Nanobody edits against an HTH hxlR-type domain-containing protein

The site on this HTH hxlR-type domain-containing protein posed a mixed chemical problem. Aromatic rings, valines and prolines lay among charged side chains, many of them basic, so a binder had to cover nonpolar surface without stranding the charges beside it. All structures and outcomes here were computed, and none was measured in an experiment.

Target: MTIYEKGPVCPVATTVNLIGSKWKLLILRELLTKTMRFKELERNIEGISQKMLTQDLRKLEQDGIVIRTVYAEVPPRVEYSLSELGETLRPIIHELRSWGLDYLELEKTQNVPNSK

Starting nanobody: QVQLVESGGGSVQAGGSLRLSCAASGRTISTYLVAWFRQAPGKERENVAVIDGGTGGTYYAESVKGRFTISRDNAKNTVYLQMNSLKPEDTAVYYCAAAKRLEDLEDEDDDNFYWGQGTQVTVSS

Modelled complex:
Amino acid sequence: MTIYEKGPVCPVATTVNLIGSKWKLLILRELLTKTMRFKELERNIEGISQKMLTQDLRKLEQDGIVIRTVYAEVPPRVEYSLSELGETLRPIIHELRSWGLDYLELEKTQNVPNSK
Amino acid sequence: QVQLVESGGGSVQAGGSLRLSCAASGRTISTYLVAWFRQAPGKERENVAVIDGGTGGTYYAESVKGRFTISRDNAKNTVYLQMNSLKPEDTAVYYCAAAKRLEDLEDEDDDNFYWGQGTQVTVSS
Repeated sequence: MTIYEKGPVCPVATTVNLIGSKWKLLILRELLTKTMRFKELERNIEGISQKMLTQDLRKLEQDGIVIRTVYAEVPPRVEYSLSELGETLRPIIHELRSWGLDYLELEKTQNVPNSK
Repeated sequence: QVQLVESGGGSVQAGGSLRLSCAASGRTISTYLVAWFRQAPGKERENVAVIDGGTGGTYYAESVKGRFTISRDNAKNTVYLQMNSLKPEDTAVYYCAAAKRLEDLEDEDDDNFYWGQGTQVTVSS
């Protein structure tokens, strides 16, 4: 970050701009478990479209969070993994999961049982 | 959508050469990865070569490297597979296919994956 950009940079807004979508966060959740191929990600993220997965992987790659590796073999093999920067998001994803679990427990104790 | 038509198959003696053509229509090949696959009787279909229609980058299976050359002519919207030093083991139905991304070539049944009808190549000893 440079001092010649407009106004003070909000760190939370910076994080939201980089990873602040449902699909990007779920992609990061999956890649924190292991290196994956596109079809593995598509299968593991319920409801994501091929178009959305392609767009968000491209953006995460452009932002230096995800690495797209092409192996020079036939048939081609393409894998997605976290960069060193991407790995630093692990505590953030952990806290999101932890907060979500707490919220789900609160919902059970304050409401009629949720539809499963 | 892109339509693909193969031609140039036939019979040849071992050591000979053939050139397969994959003519595309409906869409320009410059936005596709175009691949040649082959399937011999009783065997699984295998990818033998890939060309990036836009960049011209090429990939070859080890079994054909140095003998087969994939190339493109964007003006004719056509991809070629030059097959030299043919062996009886090269006998197969050869298919061309088009996909938008390398990831798509891993899954031949993808909706973005288009197949030609196939052309028979027979190499007699």

Numbering runs sequentially along each chain and follows no antibody scheme. At the start, binder CDR3 supplied most of the interface, while framework residues N47 and A61 lay against target V74. Each design was made from, and compared with, the best so far, called the incumbent.

Design 1 made G54R/Y59D in CDR2, where G54 had no steady contact and Y59 grazed target V74. The pair was predicted to be severely damaging. No reliable pose emerged, and the sparse original contacts did not explain why.

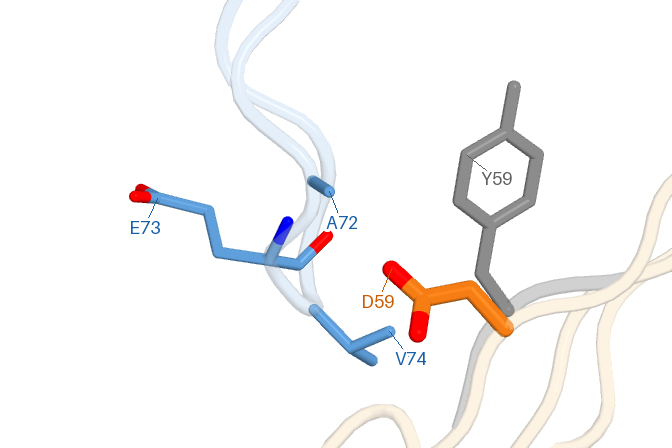
Y59D laid onto the earlier pose, with the old side chain gray, the new one orange and target A72, E73 and V74 blue. Only one of the repeated predictions is pictured each time, with dashes for its possible hydrogen bonds; a bond that most other predictions lack is treated as absent in the text.

Design 2, R101G/D110G, removed CDR3 side chains: R101 had rested on target F38, while D110 had no regular partner. It was a far poorer predicted binder and could not be placed confidently. Lost packing or a floppier loop may have been responsible.

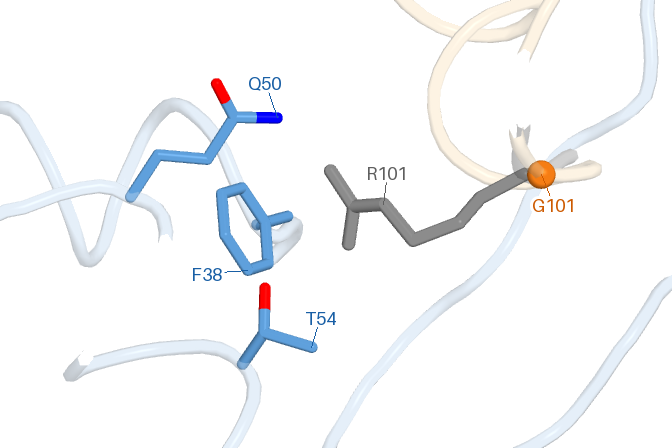
R101G on the earlier pose, with target F38, Q50 and T54.

Design 3 carried V50F/E103R. In CDR2, V50 brushed target P76. In CDR3, E103 lay against target F38, V78 and Y80, formed a salt bridge with R68 and hydrogen-bonded to Y80. The edits were predicted to be very damaging, leaving the pose uncertain. Reversing the charge beside target R68 was a plausible cause, though the bulkier F50 could have contributed.

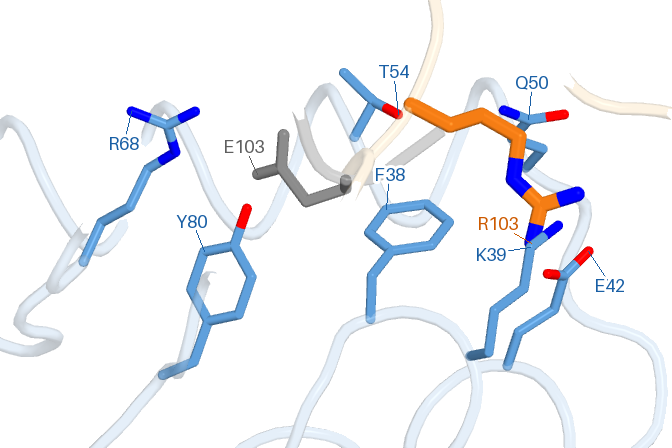
E103R on the earlier pose, with target F38, R68 and Y80.

Design 4 introduced D110E/N112E in CDR3, where D110 lacked a steady contact and N112 only just reached target Q50. Predicted binding was much poorer, with no dependable pose. Such marginal contacts offered little explanation.

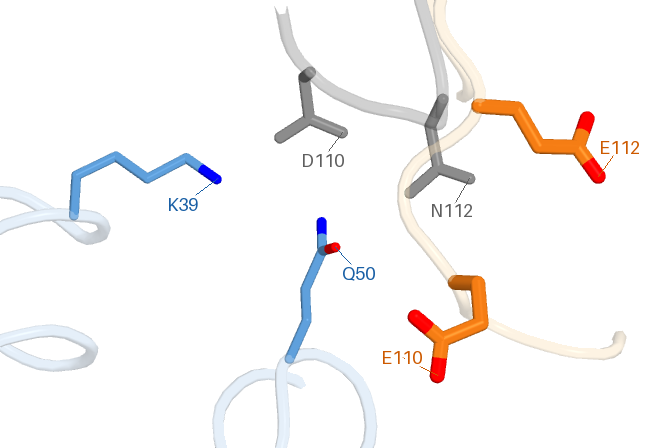
D110E/N112E on the earlier pose, with target K39 and Q50.

Design 5, E103Q/D110E, neutralized the partner of target R68 and lengthened the unengaged D110. This was predicted to be highly damaging, and no clear pose resulted. Glutamine keeps glutamate's shape but cannot form a salt bridge, which suggested that charge mattered. However, D110E had also appeared in design 4 and could share the blame.

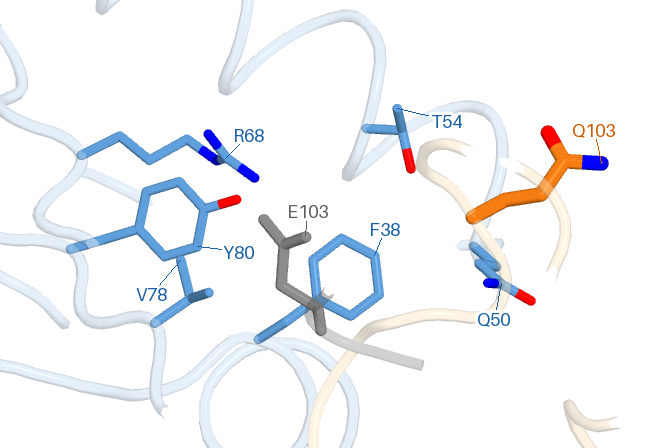
E103Q on the earlier pose, with target F38, R68, V78 and Y80.

Design 6 combined E103L/L105W in CDR3, replacing the acid that bridged to target R68 and the leucine resting on target P76. The result was a much poorer predicted binder without a trustworthy pose. Leucine cannot supply glutamate's polar bonds, and tryptophan may have fitted poorly against the proline.

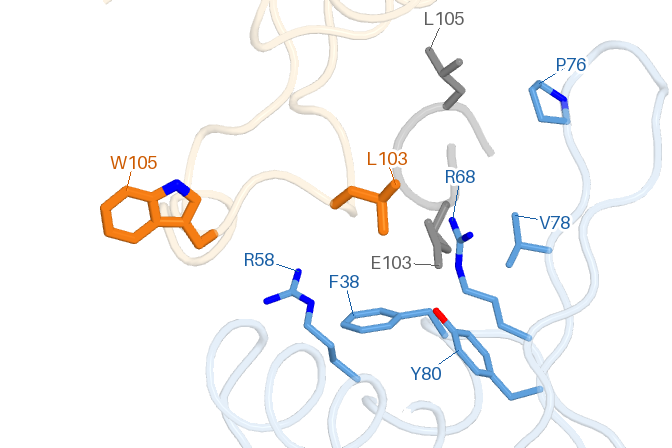
E103L/L105W on the earlier pose, with target F38, R68, P76 and Y80.

Design 7, Y59T/E103D, shortened both the residue skimming target V74 and the acid bonded to target R68 and Y80. Heavy damage was predicted, and the pose was unresolved. Aspartate retains the charge but is a methylene shorter, so reach may have mattered too, although Y59T confounded the comparison.

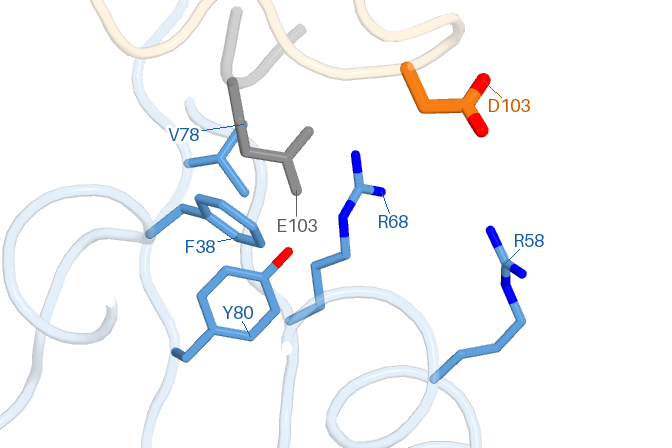
E103D on the earlier pose, with target F38, R68, V78 and Y80.

Design 8 made Y59M/R101W, altering the light touch on target V74 and the packing on target F38. It was a far poorer predicted binder, with no credible new contacts. Tryptophan can stack on phenylalanine, but its rigid ring perhaps could not follow the path of a flexible arginine.

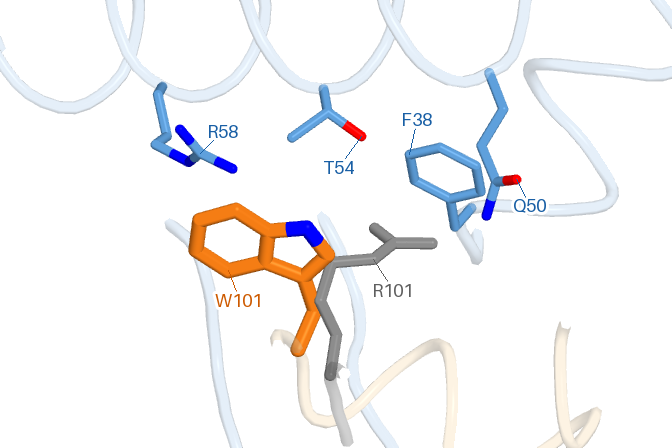
R101W with target F38, Q50, T54 and R58.

Design 9, L105K/N112D, put charges where L105 had covered target P76 and N112 had grazed target Q50. The combination was predicted to be strongly damaging. No firm pose was found, but lysine was plausibly a worse partner than leucine for a nonpolar proline ring.

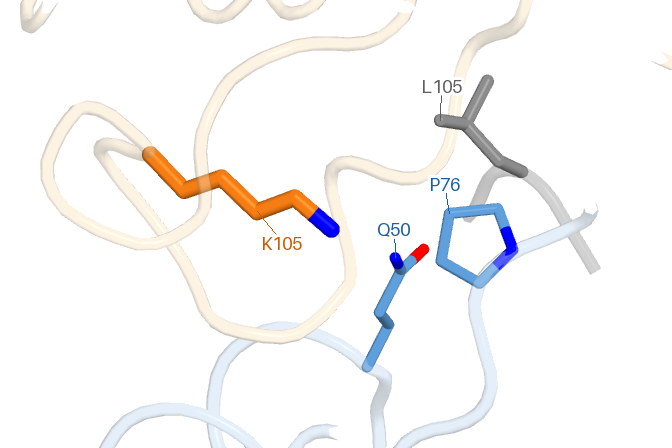
L105K on the earlier pose, with target Q50 and P76.

Design 10, R101G/L105G, stripped away the side chains lying on target F38 and P76. Predicted binding fell sharply, and the nanobody had no settled placement. The glycines probably cost both buried surface and CDR3 rigidity.

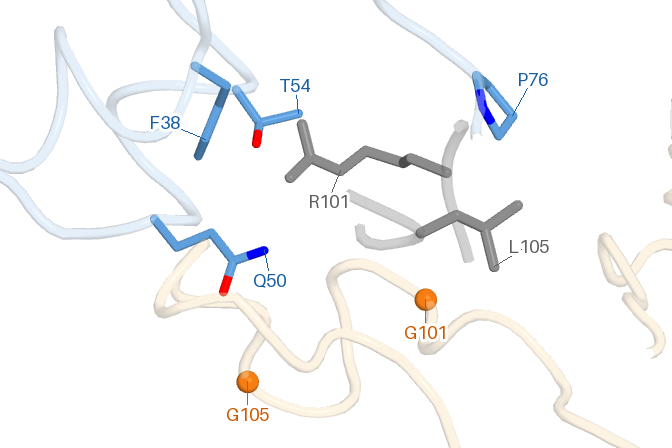
R101G/L105G on the earlier pose, with target F38, Q50, T54 and P76.

Design 11 carried L105K/D107Y in CDR3, changing the leucine on target P76 and an aspartate at the fringe of target K39. It too was predicted to be very damaging, with the pose in doubt. Both edits made the loop less negative, which may have suited this basic surface poorly.

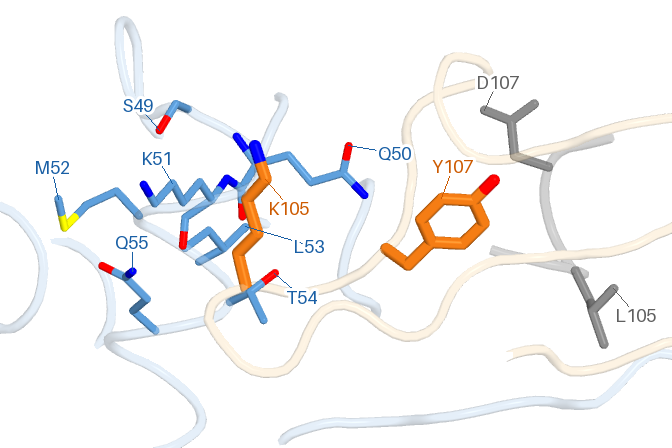
L105K/D107Y on the earlier pose, with target S49 through Q55.

Design 12 made R101P/L102F. R101 had leaned on target F38, while its CDR3 neighbour L102 nestled among target V70, P76 and V78. A much poorer predicted binder resulted, lacking a reliable pose. Proline could have distorted the backbone, or phenylalanine could have overfilled the leucine's space.

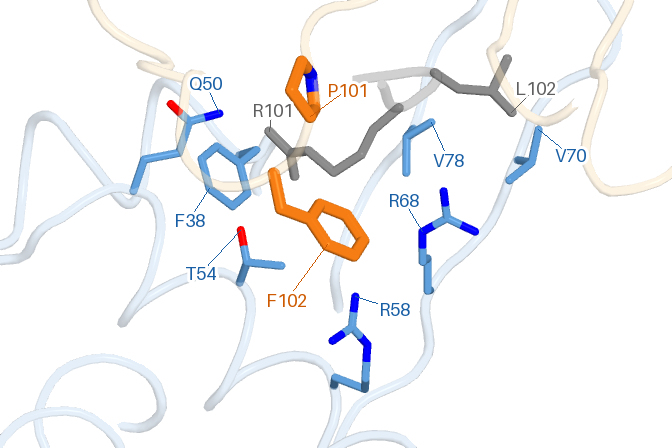
R101P/L102F on the earlier pose, with target F38, V70 and V78.

Design 13, L102H/E103R, changed that same nestled leucine and the acid paired with target R68. The edits were predicted to be severely damaging, and no convincing pose remained. A polar ring among valines and a positive charge facing arginine were both likely liabilities.

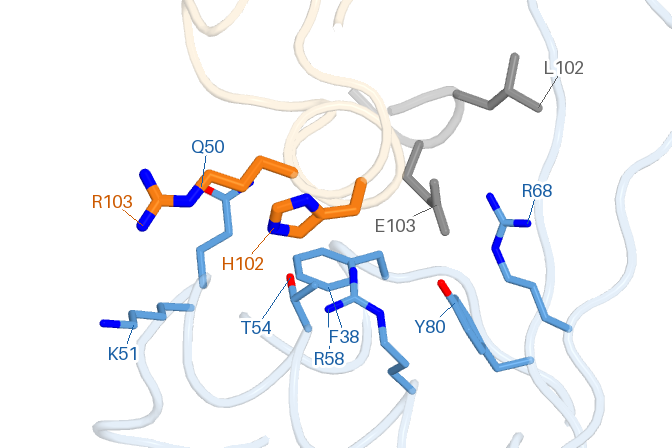
L102H/E103R on the earlier pose, with target F38, R58, R68 and Y80.

Design 14 carried Y59D/F113L. Y59 had skimmed target V74, and F113 in CDR3 had no lasting contact. The pair was predicted to be advantageous, and this design became the incumbent. D59 still only brushed V74, and L113 remained unengaged. Binder V50 gained packing on target V74, while binder A61 and E106 lost theirs on target V74 and R37, respectively. A small shift in seating was possible, but the contacts did not show which edit helped.

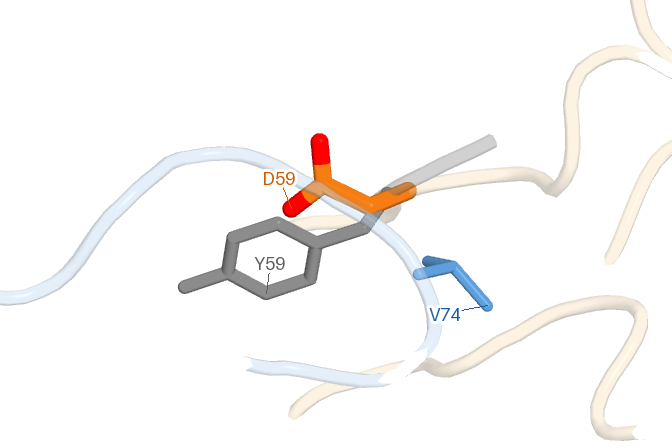
Y59D with target V74.

Design 15 added R101G/D111E to the new incumbent, in which R101 lay on target F38 and hydrogen-bonded to target T54, while D111 in CDR3 had no steady partner. It was a far poorer predicted binder with no assured pose. Losing the arginine's contacts seemed the likelier cause, as in the other R101G designs.

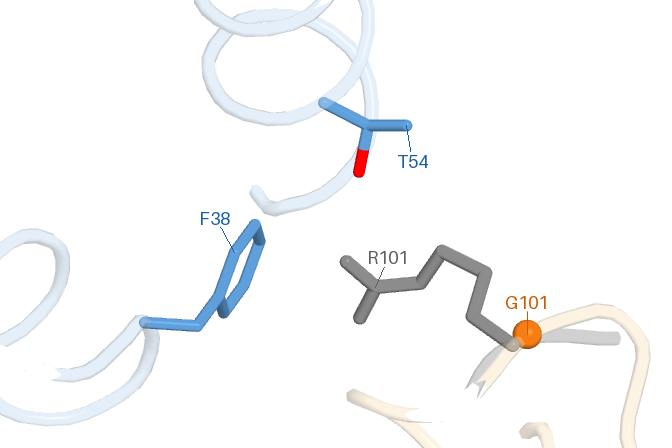
R101G on the earlier pose, with target F38 and T54.

Design 16 made L33P/G54R, in CDR1 and CDR2 respectively, where neither old residue steadily touched the target. It was a far better predicted binder and replaced the incumbent. R54 formed a salt bridge with target E61 and lay along target R68, despite the nearby positive charges of R58 and R68. P33 made no regular contact. Binder D59 gained packing on target A72, and binder E106 on target P76 and R77, while binder V50 lost its packing on target V74.

The new bridge may have helped, and proline may have shaped the neighbouring loops. Yet G54R/Y59D had fared very badly in design 1, which lacked only L33P and F113L, so any benefit from R54 apparently depended on one or both of those edits.

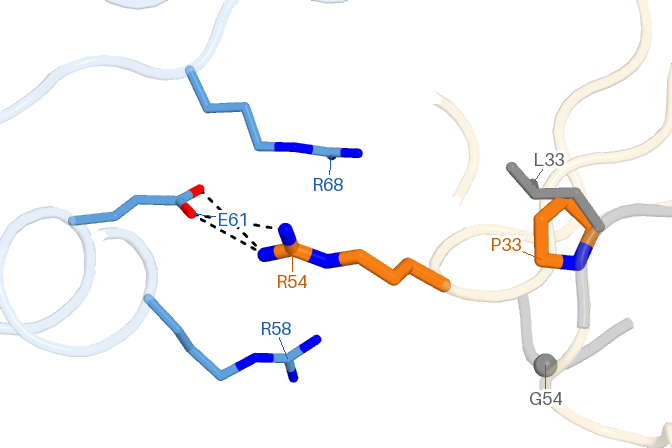
L33P/G54R with the old binder laid onto the new pose, showing target R58, E61 and R68.

Design 17 introduced R101S/N112K. In the incumbent, R101 rested on target F38 and hydrogen-bonded to target Q50 and T54, and N112 also bonded to Q50. The edits were predicted to be damaging. S101 made no steady contact, and K112 lay against Q50 without the hydrogen bond. Binder L105 also lost its packing on target P76, and binder D110 its salt bridge to target K39. Serine was probably too short to replace arginine, and the wider losses suggested that CDR3 had shifted.

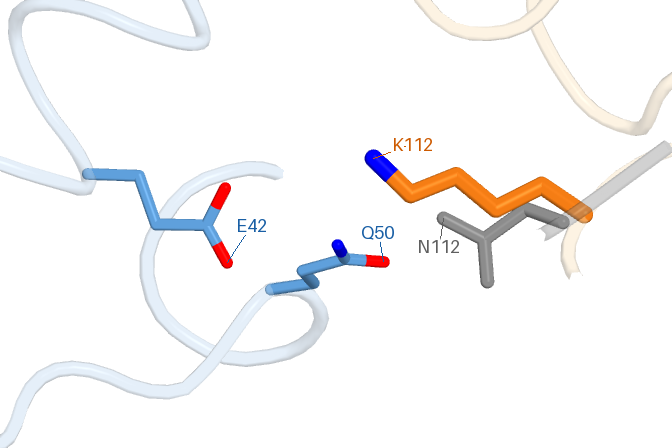
N112K with target E42 and Q50.

The best overall was design 16, carrying L33P/G54R/Y59D/F113L. It was a far better predicted binder than the start, although confidence in its modelled interface was only moderate.

Final nanobody: QVQLVESGGGSVQAGGSLRLSCAASGRTISTYPVAWFRQAPGKERENVAVIDGRTGGTDYAESVKGRFTISRDNAKNTVYLQMNSLKPEDTAVYYCAAAKRLEDLEDEDDDNLYWGQGTQVTVSS

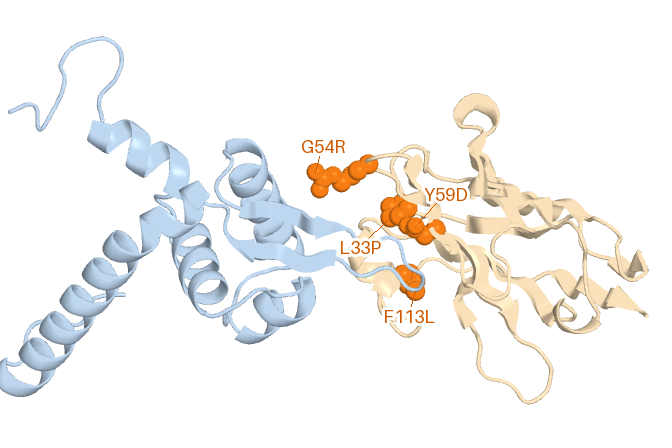
The final complex, with the target pale blue, the binder pale orange and the side chains changed by L33P/G54R/Y59D/F113L as orange spheres.

The predictions favored keeping the centre of CDR3 intact. That meant glutamate at 103 to reach target R68 and Y80, leucines at 102 and 105 for the target's V70, P76 and V78 patch, and arginine at 101 to cover target F38 while bonding to Q50 and T54. Around them, binder E106 and D110 answered target R37 and K39, and binder N112 offered an amide to target Q50. In CDR2, the predictions favored arginine at 54 facing target E61 and aspartate at 59 against target A72 and E73, a pairing that did well only alongside L33P/F113L. They argued against shortening, neutralizing or reversing the acid at 103, putting bulky or polar groups in place of the leucines, and replacing R101 or L105 with glycine. Because edits always came in pairs, these preferences at single positions remained inferences.